Designing a nanobody against a GCN5-related N-acetyltransferase

The target is a GCN5-related N-acetyltransferase from Bacillota: MKNSRYPTRQTAEAGVQEDCLYVAEWKGKIIGSIILRHKPETAYLPVKWTMDLDYEKVRVIYTFAVHPDYSGQGIGRQLLEFAIGIGRQTKMKALRLDADNLPAIRLYEKCGFQYIETVDLGLGEYNLPWFTLYEKIL

Starting nanobody, numbered sequentially: QVQLQESGGGLVQAGGSLRLSCKASGITSSIDLMTWYRQAPGKERELVALIYKKGRTDTVDSVKGRFTISRDNVQNTVYLEMNNLKPEDTAVYYCNAKVPRNPEGYWGQGTQVTVSS

Co-folded model of the target and the binder:
Amino acid sequence: MKNSRYPTRQTAEAGVQEDCLYVAEWKGKIIGSIILRHKPETAYLPVKWTMDLDYEKVRVIYTFAVHPDYSGQGIGRQLLEFAIGIGRQTKMKALRLDADNLPAIRLYEKCGFQYIETVDLGLGEYNLPWFTLYEKIL
Amino acid sequence: QVQLQESGGGLVQAGGSLRLSCKASGITSSIDLMTWYRQAPGKERELVALIYKKGRTDTVDSVKGRFTISRDNVQNTVYLEMNNLKPEDTAVYYCNAKVPRNPEGYWGQGTQVTVSS
């Protein structure tokens, strides 16, 4: 463990209605990323979320990744808390996302996201992933 | 609308095995996801394993290879097979059933697992 390992953050500005890419950076290297956008995947549309909201009041998390060499070091939580902060600063009512693995589910639960439902987002019949949908009211 | 009853906990020596059961009753067709959580004294409750309605499973790294979650759809029972138990596995184990639009889901009362060294 290194005392100076906490990343600095860089962001790509995209405006309220557009995708925003945020990155975690350590010593010039991108070690994690998160994308916030308003537009949901089509599979989100029939879902009965806890609040009926226009997606202009919602941030959807699409890509959330931490570099494998830095996993387990709190980078994912820092990115997610940063995204929660952006949602609050921009007056959003909710964050919505999906998860297909247990580490992601654990992280979302620890950050106060609530389970909504499980959906099949694939179109095949064999080995297609199931996704769990989560929502955090802001 | 869903009731859960855990069983199978107890005292076991390190290296031993236990099988926990979680029997679901009520409107069980609404259940999307069954999970096991555990809570050790003085610690936060943590997710241990899950099984989706169509059978896909996952477990946390700390128990991978030692714990296996499975399901009997005829008896509406989910199992947690725990092998090579260690003292750090000591906790109250809870099962939880996730249903659509119920963020808390349904919880059992828990079953104590104690692993002596």
């Amino acid at each position: 463990m290194k005392n100076s390992r906490y990343p600095t953050r860089q962001t790509a500005e995209a405006g309220v209605q557009e995708d925003c890419l945020y990155v975690a950076e350590w010593k010039g290297k991108i070690i994690g990323s998160i994308i916030l956008r308003h537009k949901p995947e089509t599979a989100y549309l029939p879902v009965k979320w806890t609040m009926d909201l226009d997606y202009e009041k919602v941030r959807v998390i699409y890509t959330f990744a931490v570099h494998p060499d830095y996993s387990g070091q709190g980078i994912g939580r820092q990115l997610l808390e940063f995204a929660i902060g952006i949602g609050r600063q921009t007056k959003m009512k909710a964050l919505r996302l999906d998860a297909d693995n247990l580490p992601a589910i654990r992280l979302y639960e620890k950050c106060g996201f609530q389970y909504i439902e499980t959906v099949d987002l694939g179109l095949g019949e064999y080995n297609l992933p199931w996704f769990t949908l989560y929502e955090k009211i802001l | 609308q869903v009731q859960l009853q855990e069983s199978g906990g107890g005292l076991v020596q390190a290296g031993g095995s236990l099988r926990l059961s979680c029997k679901a009753s009520g409107i069980t067709s609404s259940i999307d996801l069954m999970t096991w959580y555990r809570q050790a004294p003085g610690k936060e409750r943590e997710l241990v394993a899950l099984i989706y309605k169509k059978g896909r499973t996952d477990t946390v790294d700390s128990v991978k290879g030692r714990f296996t979650i499975s399901r009997d759809n005829v008896q509406n029972t989910v199992y947690l097979e725990m092998n090579n138990l260690k003292p750090e596995d000591t906790a109250v184990y809870y099962c939880n059933a996730k249903v659509p639009r119920n963020p808390e889901g349904y919880w059992g009362q828990g079953t104590q697992v104690t692993v002596s060294s």

All structures and binding effects here are computed, not measured.

1. The first mutant has isoleucine in place of Thr28 (CDR1) and tyrosine in place of Arg101 (CDR3). Thr28 makes no lasting contact, while Arg101 touches target Lys48 and pairs backbones with Ile116. Relative to the start, these edits make a better predicted binder, which becomes the current lead. Tyr101 keeps those contacts, adds packing against target Ile116 and Glu117, and hydrogen-bonds to Glu117. Ile28 finds no partner, so the ring is the likelier cause, though neither edit is tested alone.

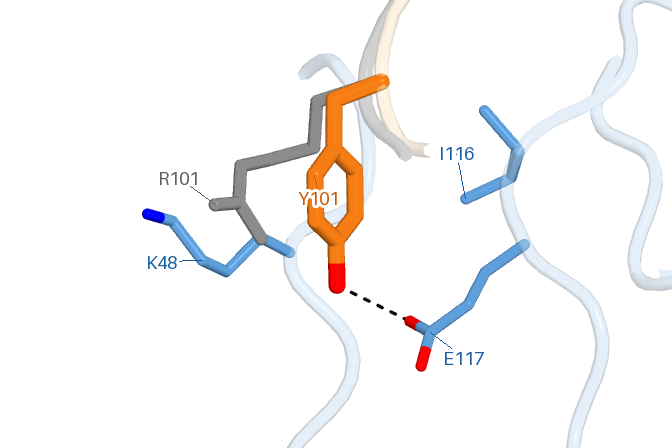
Tyrosine (orange) in place of Arg101 (gray), with target Lys48, Ile116 and Glu117 (blue). Each close-up shows one of several predicted models, with close polar atoms joined by dashes; the text counts only contacts that most of the models share.

2. Next come tryptophan in place of Asp32 (CDR1) and asparagine in place of Asp58 (CDR2). Asp32 hydrogen-bonds to target Tyr115 and the Thr118 backbone, and Asp58 to the target's Leu102 backbone. Introduced into the current lead, the edits severely compromise predicted affinity. No reliable pose emerges, though tryptophan may be too bulky for this polar site.

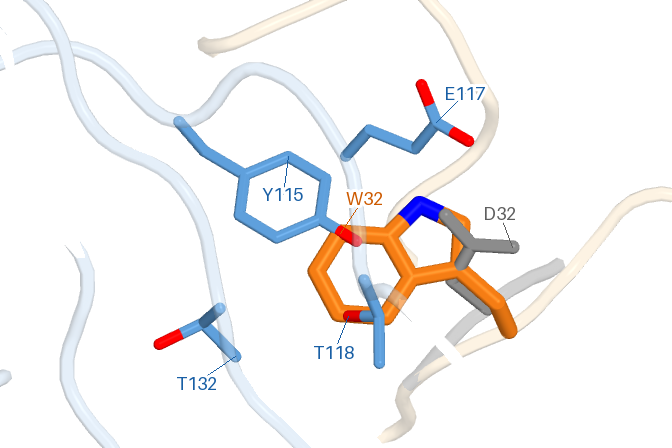
Tryptophan in place of Asp32, overlaid on the earlier pose, with target Tyr115 and Thr118.

3. This mutant has phenylalanine in place of Lys54 and methionine in place of Asp58, CDR2 residues resting on target Trp130 and Leu102 respectively. It shows much poorer predicted binding. Its placement is uncertain, but methionine's side chain cannot reproduce aspartate's hydrogen bond, which may contribute.

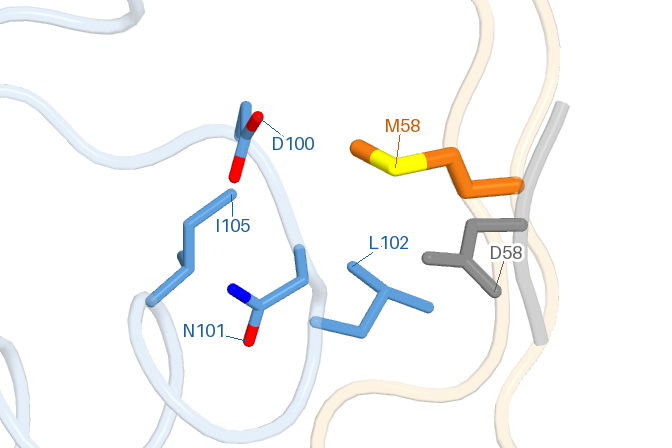
Methionine in place of Asp58, with target Asn101 and Leu102.

4. Serine goes in place of Pro103, which lies against target Gln114 from CDR3. The modelled interface binds worse. Serine still touches Gln114, but binder Leu47 loses target Ile105. Proline's rigidity probably helps hold the loop in shape.

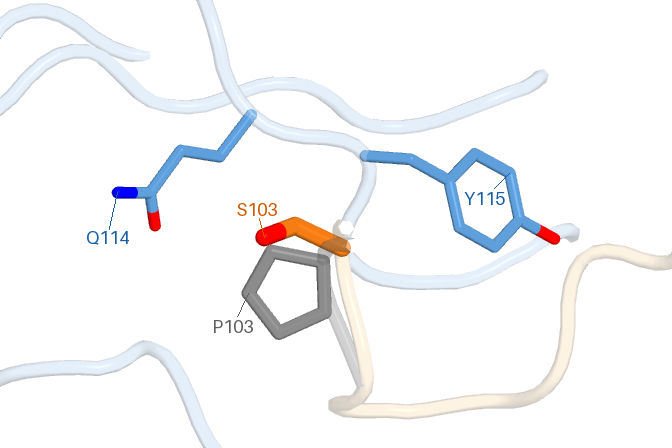
Serine in place of Pro103, with target Gln114 and Tyr115.

5. Leucine goes in place of Tyr52, whose ring in CDR2 meets target Thr118, Trp130 and Thr132. Relative to the current lead, this makes a better predicted binder, and the edit is kept. Leucine retains only Trp130, while binder Lys54 leaves Trp130 and Asp58 loses its hydrogen bond. In exchange, Lys54 bonds to the target backbone at Asp120 and Gly122, and binder Arg56 at Leu128. The smaller side chain may let CDR2 settle differently.

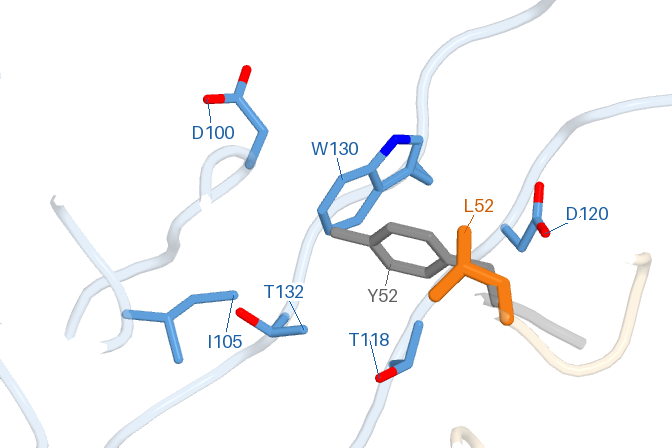
Leucine in place of Tyr52, with target Thr118, Trp130 and Thr132.

6. Here serine is in place of Lys54, which bonds to the backbone of target Asp120 and Gly122. Predicted affinity is about conserved, and the current lead stays. Serine hydrogen-bonds to Asp120 and touches target Leu123, apparently a fair exchange.

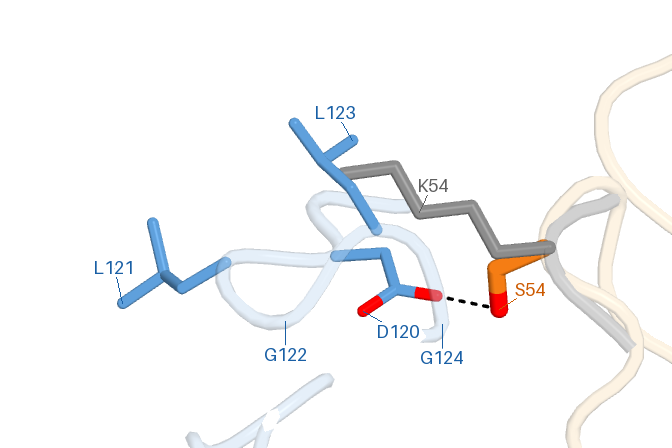
Serine in place of Lys54, with target Asp120, Gly122 and Leu123.

7. Proline in place of Thr59 (CDR2) accompanies isoleucine in place of Val99 (CDR3). Thr59 only grazes target Leu102, as Val99 does Tyr115 and Ile116. The mutant shows far poorer computed binding. Pro59 has no stable contact, Ile99 stays marginal, and binder Lys54 loses its bonds to the target backbone. Proline may distort CDR2, though isoleucine could share the blame.

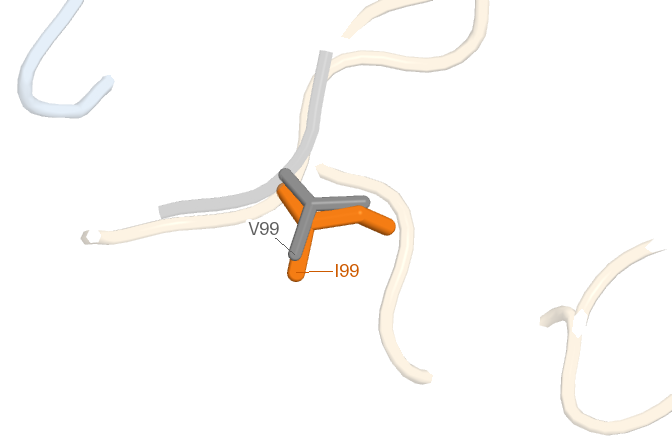
Isoleucine in place of Val99, with no target residue near enough to draw.

8. Valine goes in place of Leu52 and serine in place of Lys98 (CDR3). Leu52 contacts target Trp130, while Lys98 forms a salt bridge with target Glu109 and lies against Tyr115. The interface is predicted to bind far worse. No dependable pose is found, but serine cannot form that salt bridge, a plausible cost.

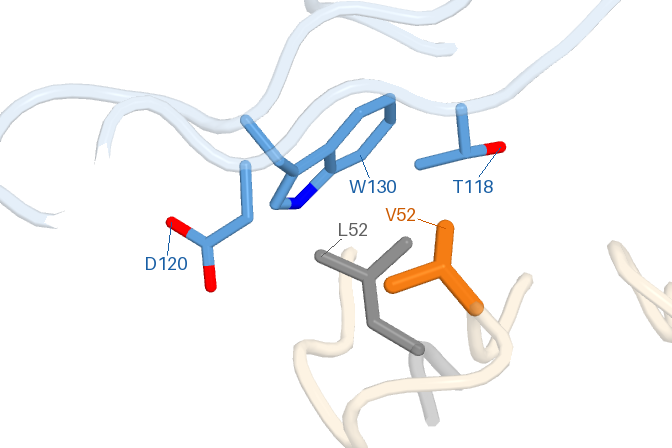
Valine in place of Leu52, with target Thr118, Asp120 and Trp130.

9. This mutant has methionine in place of Leu33 (CDR1) and alanine in place of Leu50 (CDR2), which touch target Tyr115 and Leu102 respectively. Relative to the current lead, it is a better predicted binder, so both edits carry forward. Met33 reaches target Trp130, and Ala50 only brushes Leu102. Target Arg106 trades a salt bridge with binder Glu46 for a hydrogen bond to the Arg45 backbone. A flexible chain beside a smaller neighbour may fit this surface better.

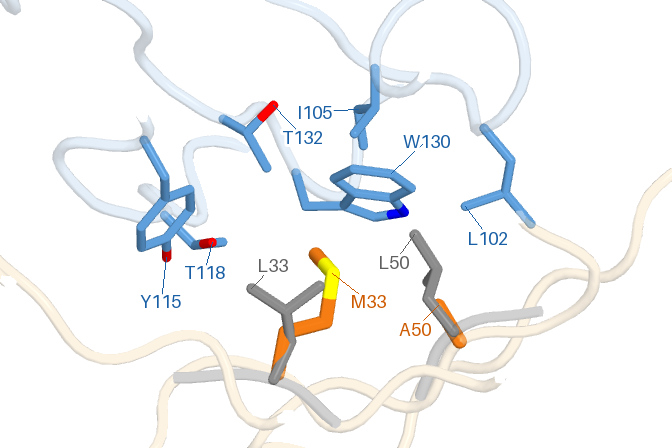
Methionine and alanine in place of Leu33 and Leu50, with target Leu102, Tyr115 and Trp130.

10. Glutamate goes in place of Asp32, which bonds to target Tyr115 and Thr118, and phenylalanine in place of Leu52, now against target Thr118 and Trp130. Together they badly compromise predicted affinity. Glu32 touches Tyr115 but makes neither hydrogen bond, and Phe52 meets target Thr132 instead. Both side chains may be too large here.

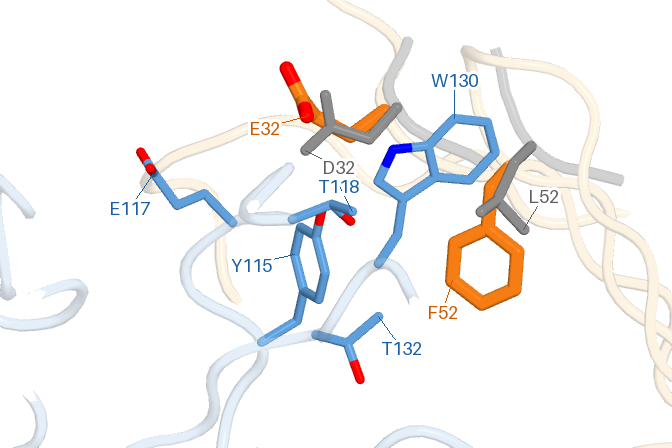
Glutamate and phenylalanine in place of Asp32 and Leu52, with target Tyr115, Thr118 and Thr132.

11. Leucines go in place of Pro100 and Asn102 in CDR3. Both original residues skim target Tyr115, and Pro100 also Ile116 and Glu117. The mutant shows much poorer predicted binding and has no trustworthy pose. Such light contacts do not explain the drop, so loop shape may matter.

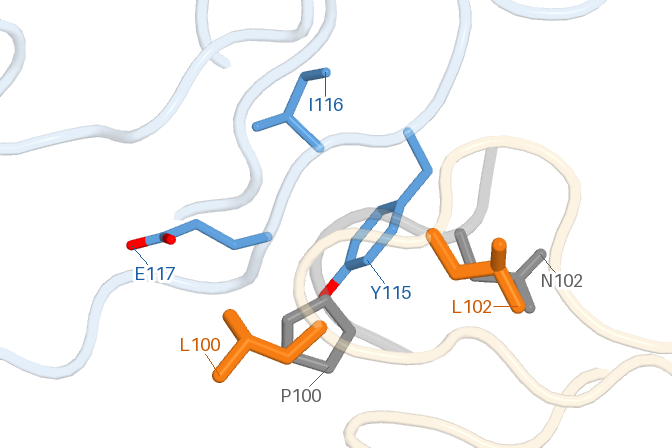
Leucines in place of Pro100 and Asn102, with target Tyr115, Ile116 and Glu117.

12. Asparagine goes in place of Thr59, which lightly touches target Leu102. For this mutant, the modelled interface binds worse. Asparagine makes the same faint contact, so the contacts offer no explanation.

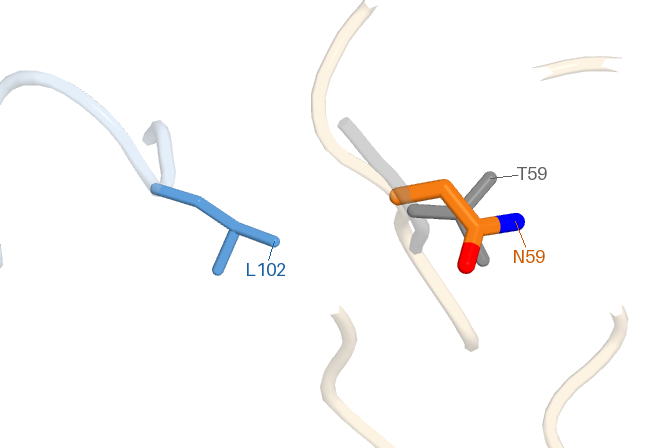
Asparagine in place of Thr59, with target Leu102.

13. Lysine in place of Asp32 comes with phenylalanine in place of Lys98. Asp32 bonds to target Tyr115 and Thr118, and Lys98 pairs with target Glu109. Relative to the current lead, the edits make a far poorer predicted binder. It cannot be placed with confidence, but reversing one charge and removing another probably disrupts these polar contacts.

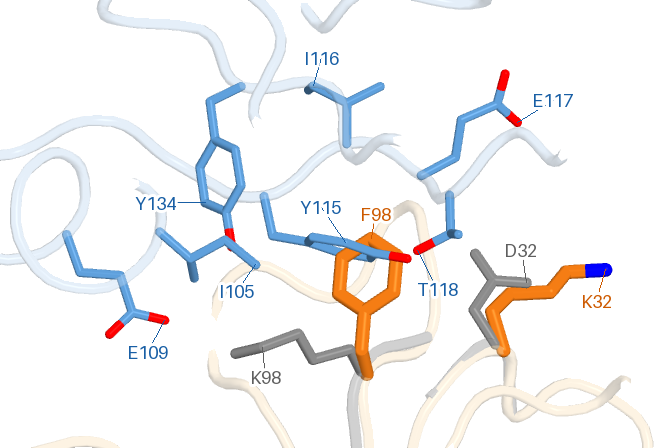
Lysine and phenylalanine in place of Asp32 and Lys98, overlaid on the earlier pose, with target Glu109, Tyr115 and Thr118.

14. Glutamine goes in place of Asp32, the partner of target Tyr115 and Thr118, and glycine in place of Tyr101, which engages target Lys48, Ile116 and Glu117. The expected affinity is compromised. Gln32 preserves aspartate's hydrogen bonds, whereas Gly101 hardly reaches Ile116. Losing the ring is a likely cause, although the edits are not separated.

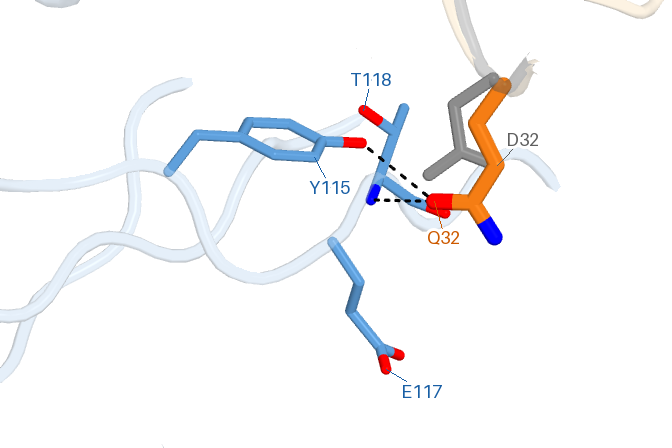
Glutamine in place of Asp32, with target Tyr115, Glu117 and Thr118.

15. This mutant has asparagine in place of Asp32, bonded to target Tyr115 and Thr118, and glycine in place of Asp58, which leans on target Leu102. It shows far poorer predicted binding, with no convincing pose. Asparagine is close to aspartate in shape, so lost charge or a looser CDR2 could be responsible.

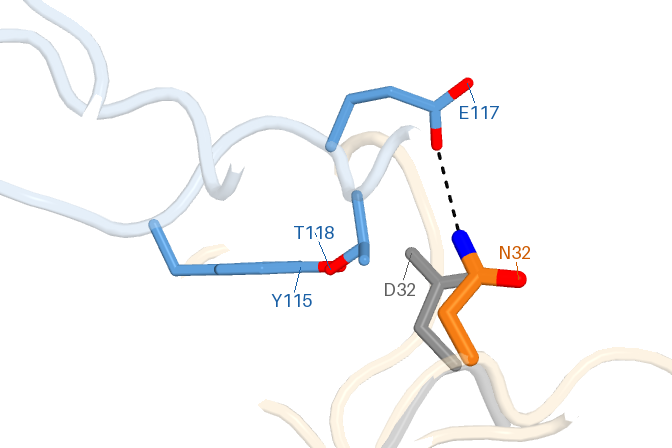
Asparagine in place of Asp32, with target Tyr115, Glu117 and Thr118.

16. The sole edit is glycine in place of Asp32, with its hydrogen bonds to target Tyr115 and Thr118. The computed interface binds far worse. Glycine's backbone bonds to Thr118, but the Tyr115 bond disappears, and binder Tyr101 loses its backbone pairing with target Ile116. This suggests that aspartate helps align the binder along the target strand.

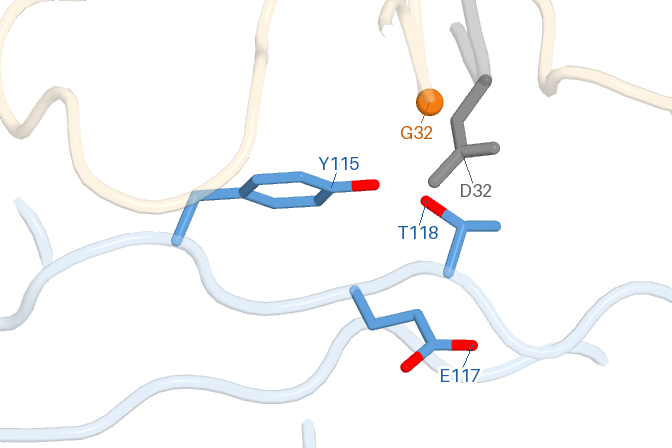
Glycine in place of Asp32, with target Tyr115, Glu117 and Thr118.

17. Lysine goes in place of Arg56 (CDR2), which rests on target Trp130, and arginine in place of Tyr101, which contacts target Lys48, Ile116 and Glu117. Relative to the current lead, they make a much poorer predicted binder. Lys56 keeps Trp130 and bonds to the target's Leu128 backbone. Arg101 retains the backbone pairing but loses the Ile116 packing and Glu117 bond. That fits the first mutant's apparent preference for tyrosine, though Lys56 may contribute.

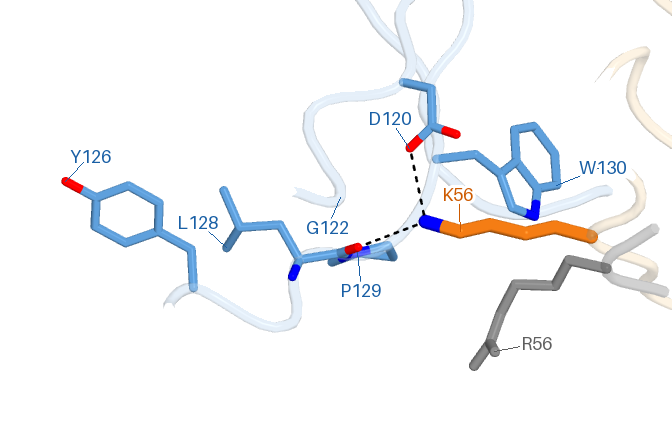
Lysine in place of Arg56, with target Leu128 and Trp130.

The best design is mutant 9, carrying Ile28, Met33, Ala50, Leu52 and Tyr101: QVQLQESGGGLVQAGGSLRLSCKASGIISSIDMMTWYRQAPGKERELVAAILKKGRTDTVDSVKGRFTISRDNVQNTVYLEMNNLKPEDTAVYYCNAKVPYNPEGYWGQGTQVTVSS

It is predicted to bind far better than the start, with moderate confidence in the modelled interface.

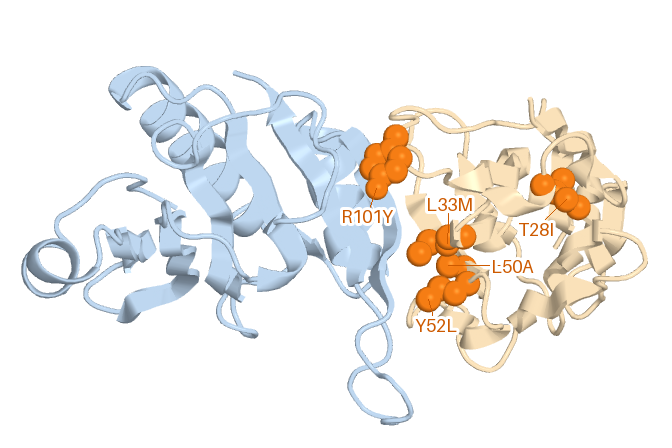
The final complex, with the target pale blue, the binder pale orange and changed side chains as orange spheres.

The predictions favor a binder that grips the target strand from Gln114 to Thr118. On the binder, that means aspartate at 32 for hydrogen bonds, tyrosine at 101 for packing and a bond to target Glu117, proline at 103, and lysine at 98 opposite target Glu109. Around target Trp130 and Leu102, they favor leucine over tyrosine at 52, and methionine at 33 together with alanine at 50, while 54 accepts lysine or serine. Binder Arg56, Asp58 and the unedited framework residues Tyr37, Glu44, Arg45, Leu47 and Val60 complete the interface.

The predictions argue against removing the Asp32 side chain or replacing Thr59 or Pro103. Edits at 56, 58, 98, 100 and 102 also look risky, though that evidence comes only from paired edits.